Client: The target is a BolA family transcriptional regulator from an unclassified Leptospira: MRTTRIKNLLTDNFSPSKMEIIDFTNEHRGHSGQDGSDETHIRLHIGGEVFEDLTLLESHRRIQDCLKAEFASGLHALEIHILK

The starting antibody Fv, numbered sequentially along its heavy (H:) and light (L:) chains, is: VH: EVQLVESGGGLVQPGRSLKLSCLASGSTFSSFPMKWIRQAPGKGLEWVASIGRSGKLIYYADTVKGRFTISRDNARNTLYLQMTSLRSEDTALYYCAAHRRSSSGKYFEFWGPGTVVTVSS VL: EIVLTQSPTTMAASPGEKVTLNCLASSSISFITWYQQKSGASPKLWIYGISNLASGVPNRFSGSGSGTSYSLAISSMEAEDVATYYCLHDVNILKFTFGAGTKLELK

Consultant: Every structure and outcome here is a computed prediction, unconfirmed by experiment.

Client: What does H:Y59F do in the first round?

Consultant: It is predicted to stabilize the complex and is carried forward. In CDR-H2, H:Tyr59 hydrogen-bonds to target Ser15. Without the hydroxyl, the ring rests against target Asn13 and Phe14 instead, and nearby H:Leu57 gains contact with target Val50. This patch seems to reward nonpolar packing more than that hydrogen bond.

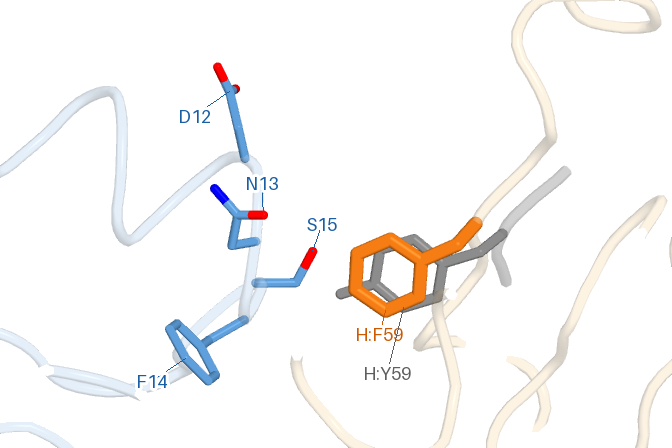
H:Y59F, with the old side chain gray, the new one orange, and target Asp12, Asn13, Phe14 and Ser15 blue. The close-ups each come from a single predicted structure, whose polar contacts are dashed; the text goes by what most predictions agree on, which may be fewer bonds.

Client: What about L:S28T?

Consultant: It is computed to be about neutral, so serine stays. Either residue at this CDR-L1 position hydrogen-bonds to target Lys68 through its backbone, which probably explains why the side chain matters little.

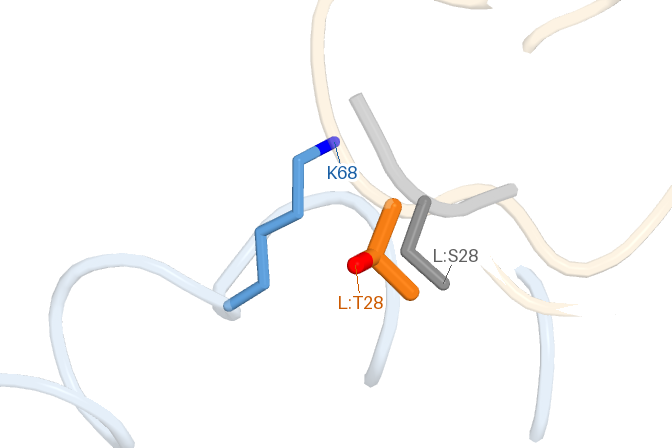
L:S28T beside target Lys68.

Client: And H:R53E, L:S28V and L:I93R together?

Consultant: They are predicted to destabilize the complex greatly and are discarded. In the best design so far, H:Arg53 in CDR-H2 forms salt bridges with target Glu52 and Asp53, L:Ser28 bonds to target Lys68, and L:Ile93 in CDR-L3 lies against target Asp53 and Leu54. The variant cannot be placed reliably, so its contacts are unknown. Glutamate facing an acidic patch could be repelled, but this round cannot separate the changes.

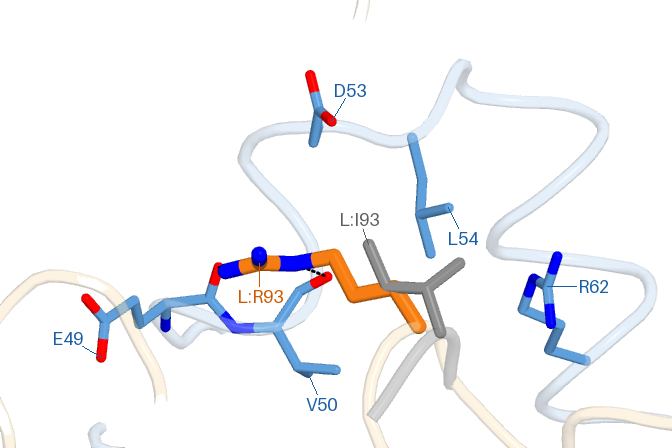
L:I93R with target Glu49, Val50, Asp53, Leu54 and Arg62.

Client: How does H:F59L fare?

Consultant: It is computed to be unfavorable, and phenylalanine remains. The ring covers target Asn13 and Phe14, whereas leucine finds no lasting contact. H:Ser54 also loses its hydrogen bonding to target Glu49. Being hydrophobic is apparently not enough here, and the reach and flat face of the ring may be needed.

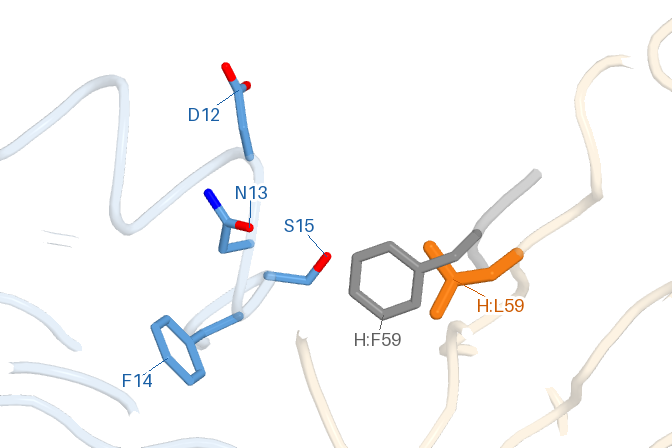
H:F59L near target Asp12, Asn13, Phe14 and Ser15.

Client: What happens with H:L57S?

Consultant: Predicted stability is essentially unchanged, so leucine is retained. In CDR-H2, H:Leu57 leans on target Glu49 and Val50. Serine gives up Val50 but stays against Glu49 and hydrogen-bonds to it, so the polar gain may offset the lost packing.

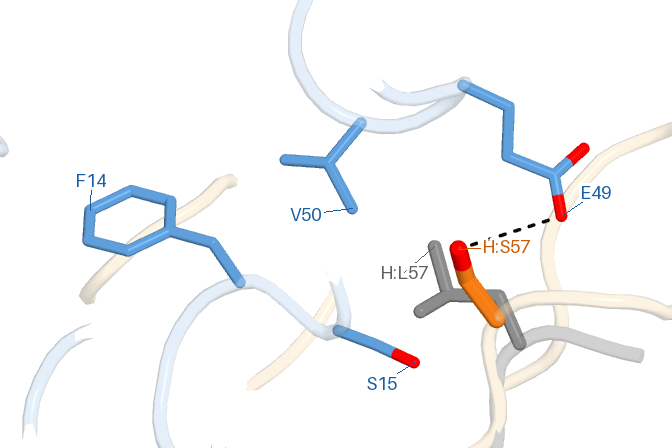
H:L57S alongside target Phe14, Ser15, Glu49 and Val50.

Client: What does L:I93P do?

Consultant: This change is computed to be favorable and joins H:Y59F in the best design so far. Isoleucine touches target Asp53 and Leu54, while proline keeps only Leu54, and H:Ser54 loses its hydrogen bonds to target Glu49. The contacts therefore do not explain the gain. Proline restricts the backbone and might hold CDR-L3 in a suitable shape.

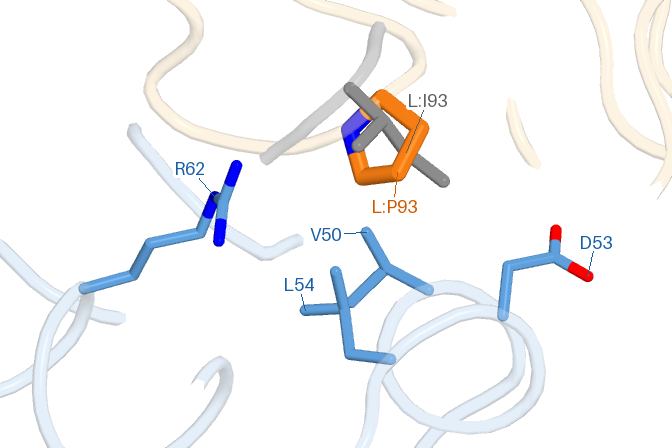
L:I93P with target Val50, Asp53, Leu54 and Arg62.

Client: And L:F31Q?

Consultant: The computed effect is about neutral, and the change is not kept. L:Phe31 in CDR-L1 lies across target Glu58, Arg61 and Arg62 on a helix, while glutamine contacts only Arg62. Elsewhere, H:Phe59 trades target Asn13 for Val50, and L:Val91 leaves target Phe14. Despite its broad contact, the ring at L:31 appears replaceable.

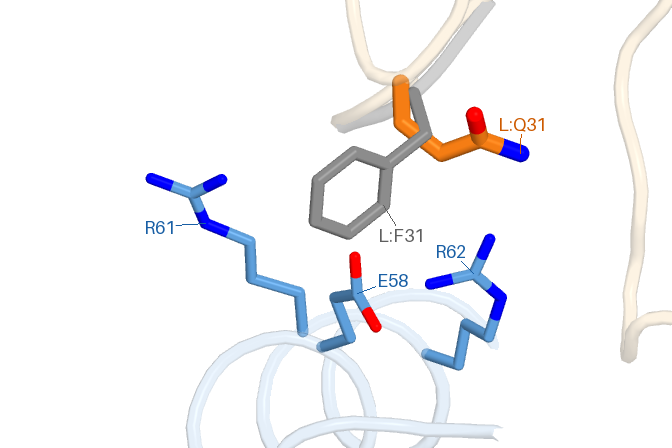
L:F31Q beside target Glu58, Arg61 and Arg62.

Client: How about H:R101T?

Consultant: It is predicted to destabilize the complex, so arginine stays. From CDR-H3, H:Arg101 makes a salt bridge with target Glu58 and a hydrogen bond to the backbone of target Asp53. Threonine only grazes Asp53, presumably lacking both the length and the positive charge to engage this acidic surface.

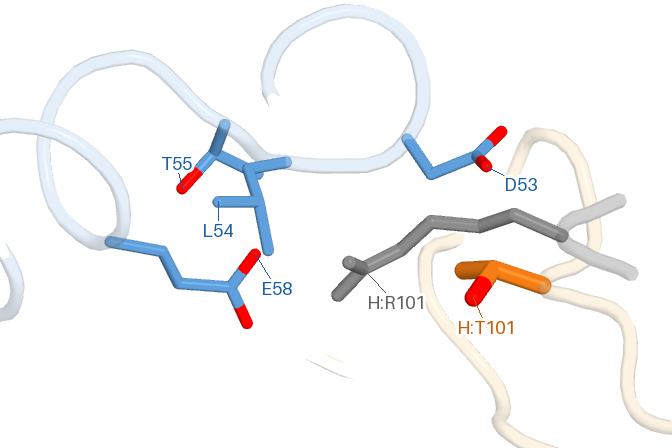
H:R101T near target Asp53, Leu54, Thr55 and Glu58.

Client: What comes of combining H:G55E, H:F59Y and L:V91F?

Consultant: The combination is computed to be strongly unfavorable and is dropped. Neither glycine nor glutamate at H:55 in CDR-H2 holds a contact with the target. H:Tyr59 regains its hydrogen bond to target Ser15 at the expense of packing along Asn13, Phe14 and Ser15. In CDR-L3, L:Val91 fits against target Asn13 and Phe14, but phenylalanine only skims them and Arg62, perhaps because it is too bulky. H:Arg53 gains packing with target Glu49. The first round suggests that tyrosine contributes to the loss, though each change's share is unknown.

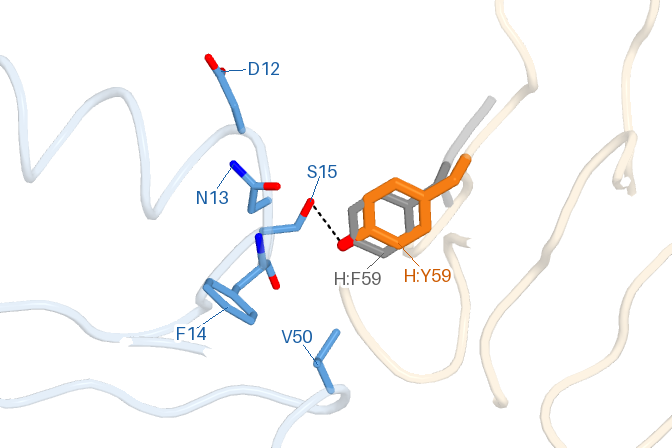
H:F59Y with target Asp12, Asn13, Phe14, Ser15 and Val50.

Client: And H:S54T, H:L57R and L:I29M?

Consultant: Together they are predicted to destabilize the complex severely, and none is kept. Beforehand, H:Ser54 brushes target Glu49, H:Leu57 rests on target Glu49 and Val50, and L:Ile29 in CDR-L1 hardly reaches target Asp65 and Lys68. Afterward there is no dependable binding arrangement, so contacts cannot explain the result. Crowding or altered loop shapes are possible causes.

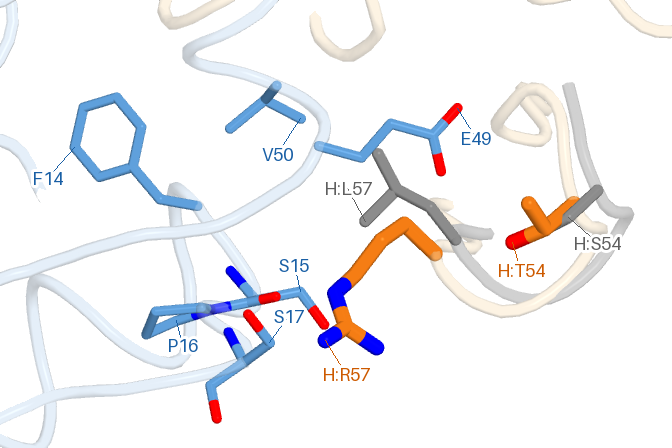
H:L57R and H:S54T near target Phe14, Ser15, Pro16, Ser17, Glu49 and Val50.

Client: What is the effect of H:R53F?

Consultant: It is computed to be unfavorable, leaving arginine in place. In the best design so far, H:Arg53 forms salt bridges with target Glu49, Glu52 and Asp53. Phenylalanine keeps the backbone hydrogen bond to Glu49 and lies against it, but cannot pair with those charges. H:Ser54 gains a hydrogen bond to target Glu49, while H:Arg101 loses its bond to the backbone of target Asp53. This acidic cluster appears to prefer a positive partner.

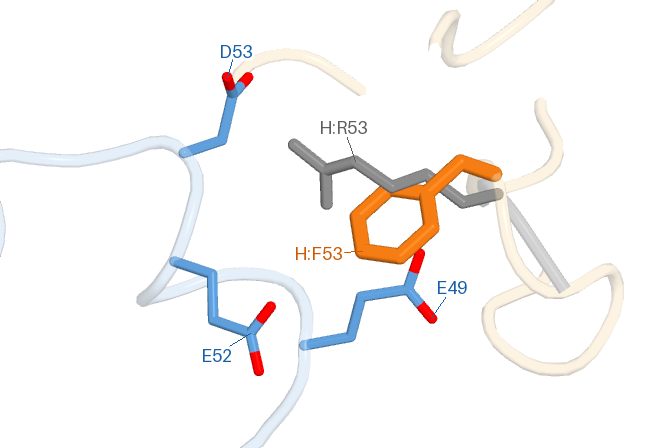
H:R53F beside target Glu49, Glu52 and Asp53.

Client: How do H:F59Y, L:V91F and L:P93V do together?

Consultant: They are predicted to destabilize the complex greatly and are set aside. H:Tyr59 again swaps packing for a hydrogen bond to target Ser15, and L:Phe91 makes only glancing contact where valine sits against target Asn13 and Phe14. L:Val93 touches target Leu54 as proline does, while H:Leu57 loses target Val50. Both combinations containing H:F59Y and L:V91F fare very poorly, which casts suspicion on that pair without isolating L:V91F.

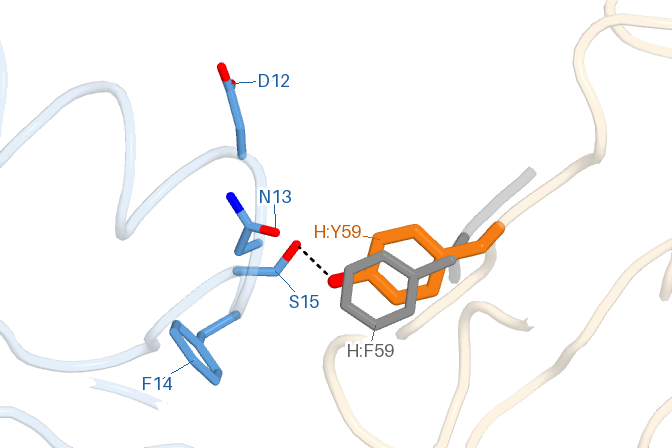
H:F59Y alongside target Asp12, Asn13, Phe14 and Ser15.

Client: What about H:R53T, L:I29T and L:S30D?

Consultant: This set is computed to be unfavorable and is not adopted. H:Thr53 keeps the backbone bond to target Glu49 but loses arginine's salt bridges. L:Thr29 turns a faint contact with target Asp65 into a hydrogen bond. L:Asp30 keeps its backbone bond to Asp65, but loses serine's side-chain bond and its contact with target Arg61, and puts a negative charge beside Asp65.

Other contacts shift too: hydrogen bonds from H:Arg101 to target Asp53 and from L:Ser27 to target Lys68 disappear, H:Ser54 bonds to target Glu49, and L:Phe31 trades target Glu58 for Asp65. Lost charge pairing and new repulsion are both plausible causes.

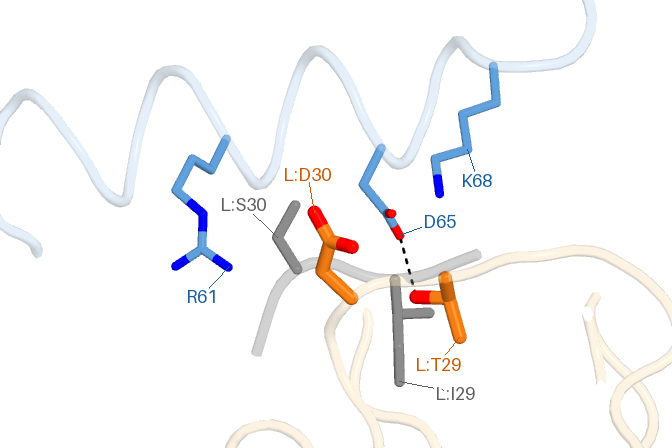
L:S30D and L:I29T with target Arg61, Asp65 and Lys68.

Client: What does L:D90S do?

Consultant: It is predicted to destabilize the complex by a large margin, so aspartate stays. L:Asp90 in CDR-L3 forms a salt bridge with target Arg62. Serine still hydrogen-bonds to that arginine, and H:Phe59 gains contact with target Val50. The negative charge is probably what matters, since neutral hydrogen bonds to the same partner do not compensate.

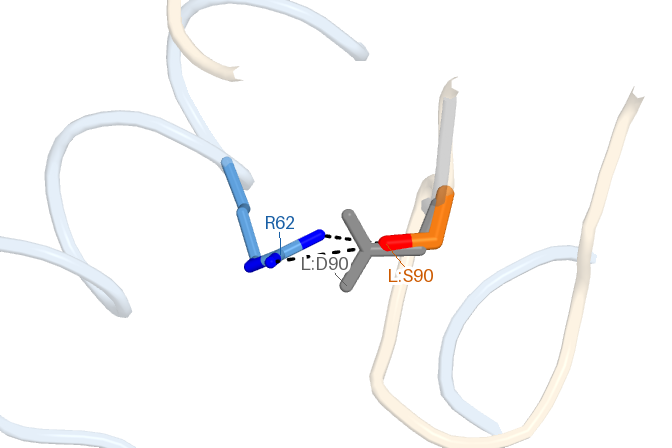
L:D90S beside target Arg62.

Client: And H:L57V, H:H99R and L:S28F?

Consultant: Together they are computed to be favorable and are carried forward. H:Val57 keeps leucine's contact with target Glu49 but not Val50. In CDR-H3, H:His99 grazes target Asp53, while arginine has no persistent contact. L:Phe28 preserves serine's backbone bond to target Lys68. Elsewhere, H:Ser54 regains hydrogen bonds to target Glu49, L:Leu94 settles against target Val50, and L:Val91 loses target Phe14. The benefit may come from these indirect adjustments, and no single change can take the credit.

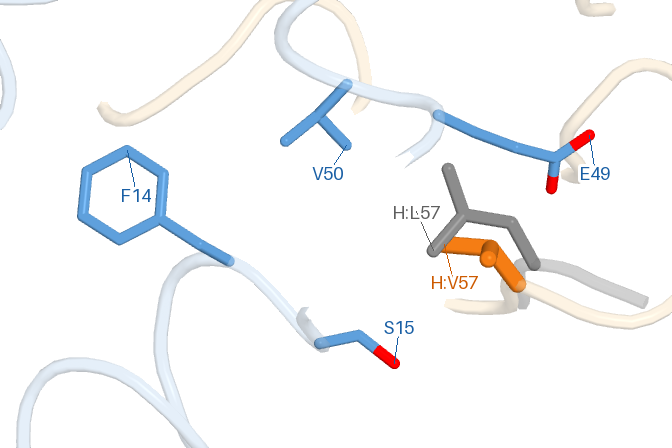
H:L57V near target Phe14, Ser15, Glu49 and Val50.

Client: Which design is best overall?

Consultant: The one carrying H:L57V, H:Y59F, H:H99R, L:S28F and L:I93P, whose complex is predicted to be far more stable than the starting one. Its sequence is: VH: EVQLVESGGGLVQPGRSLKLSCLASGSTFSSFPMKWIRQAPGKGLEWVASIGRSGKVIFYADTVKGRFTISRDNARNTLYLQMTSLRSEDTALYYCAARRRSSSGKYFEFWGPGTVVTVSS VL: EIVLTQSPTTMAASPGEKVTLNCLASSFISFITWYQQKSGASPKLWIYGISNLASGVPNRFSGSGSGTSYSLAISSMEAEDVATYYCLHDVNPLKFTFGAGTKLELK

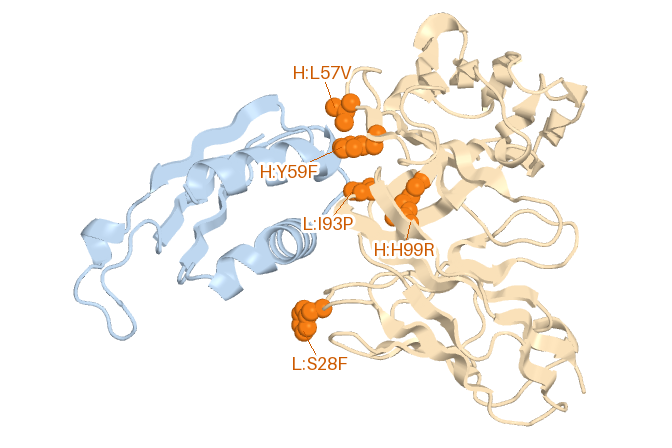
The whole final complex, with the target pale blue, the binder pale orange, and side chains that differ from the start as orange spheres.

Client: What does this target want from a binder?

Consultant: The predictions favor complementary charges: aspartate at L:90 for target Arg62, arginine at H:53 for the acidic patch around target Glu52 and Asp53, and arginine at H:101 for target Glu58. A neutral replacement at each is computed to be unfavorable, especially at L:90.

They also favor phenylalanine over tyrosine or leucine at H:59, against target Asn13 and Phe14, and proline over isoleucine at L:93, beside target Leu54. In the confidently modelled final interface, H:Ser54, L:Ser27, L:Ser30 and L:Asn92 add hydrogen bonds to target Glu49, Lys68, Asp65 and Asn13 respectively, though none is changed alone. There is more freedom at L:28, which binds through its backbone, at H:57, which accommodates leucine, serine or valine, and at L:31, which tolerates glutamine.

The predictions argue against trading salt bridges for neutral contacts or removing the ring at H:59. More tentatively, since the evidence comes from combined changes, they discourage acidic residues at H:53 or L:30, next to the target's own carboxylates, and a bulky ring in place of the compact L:Val91.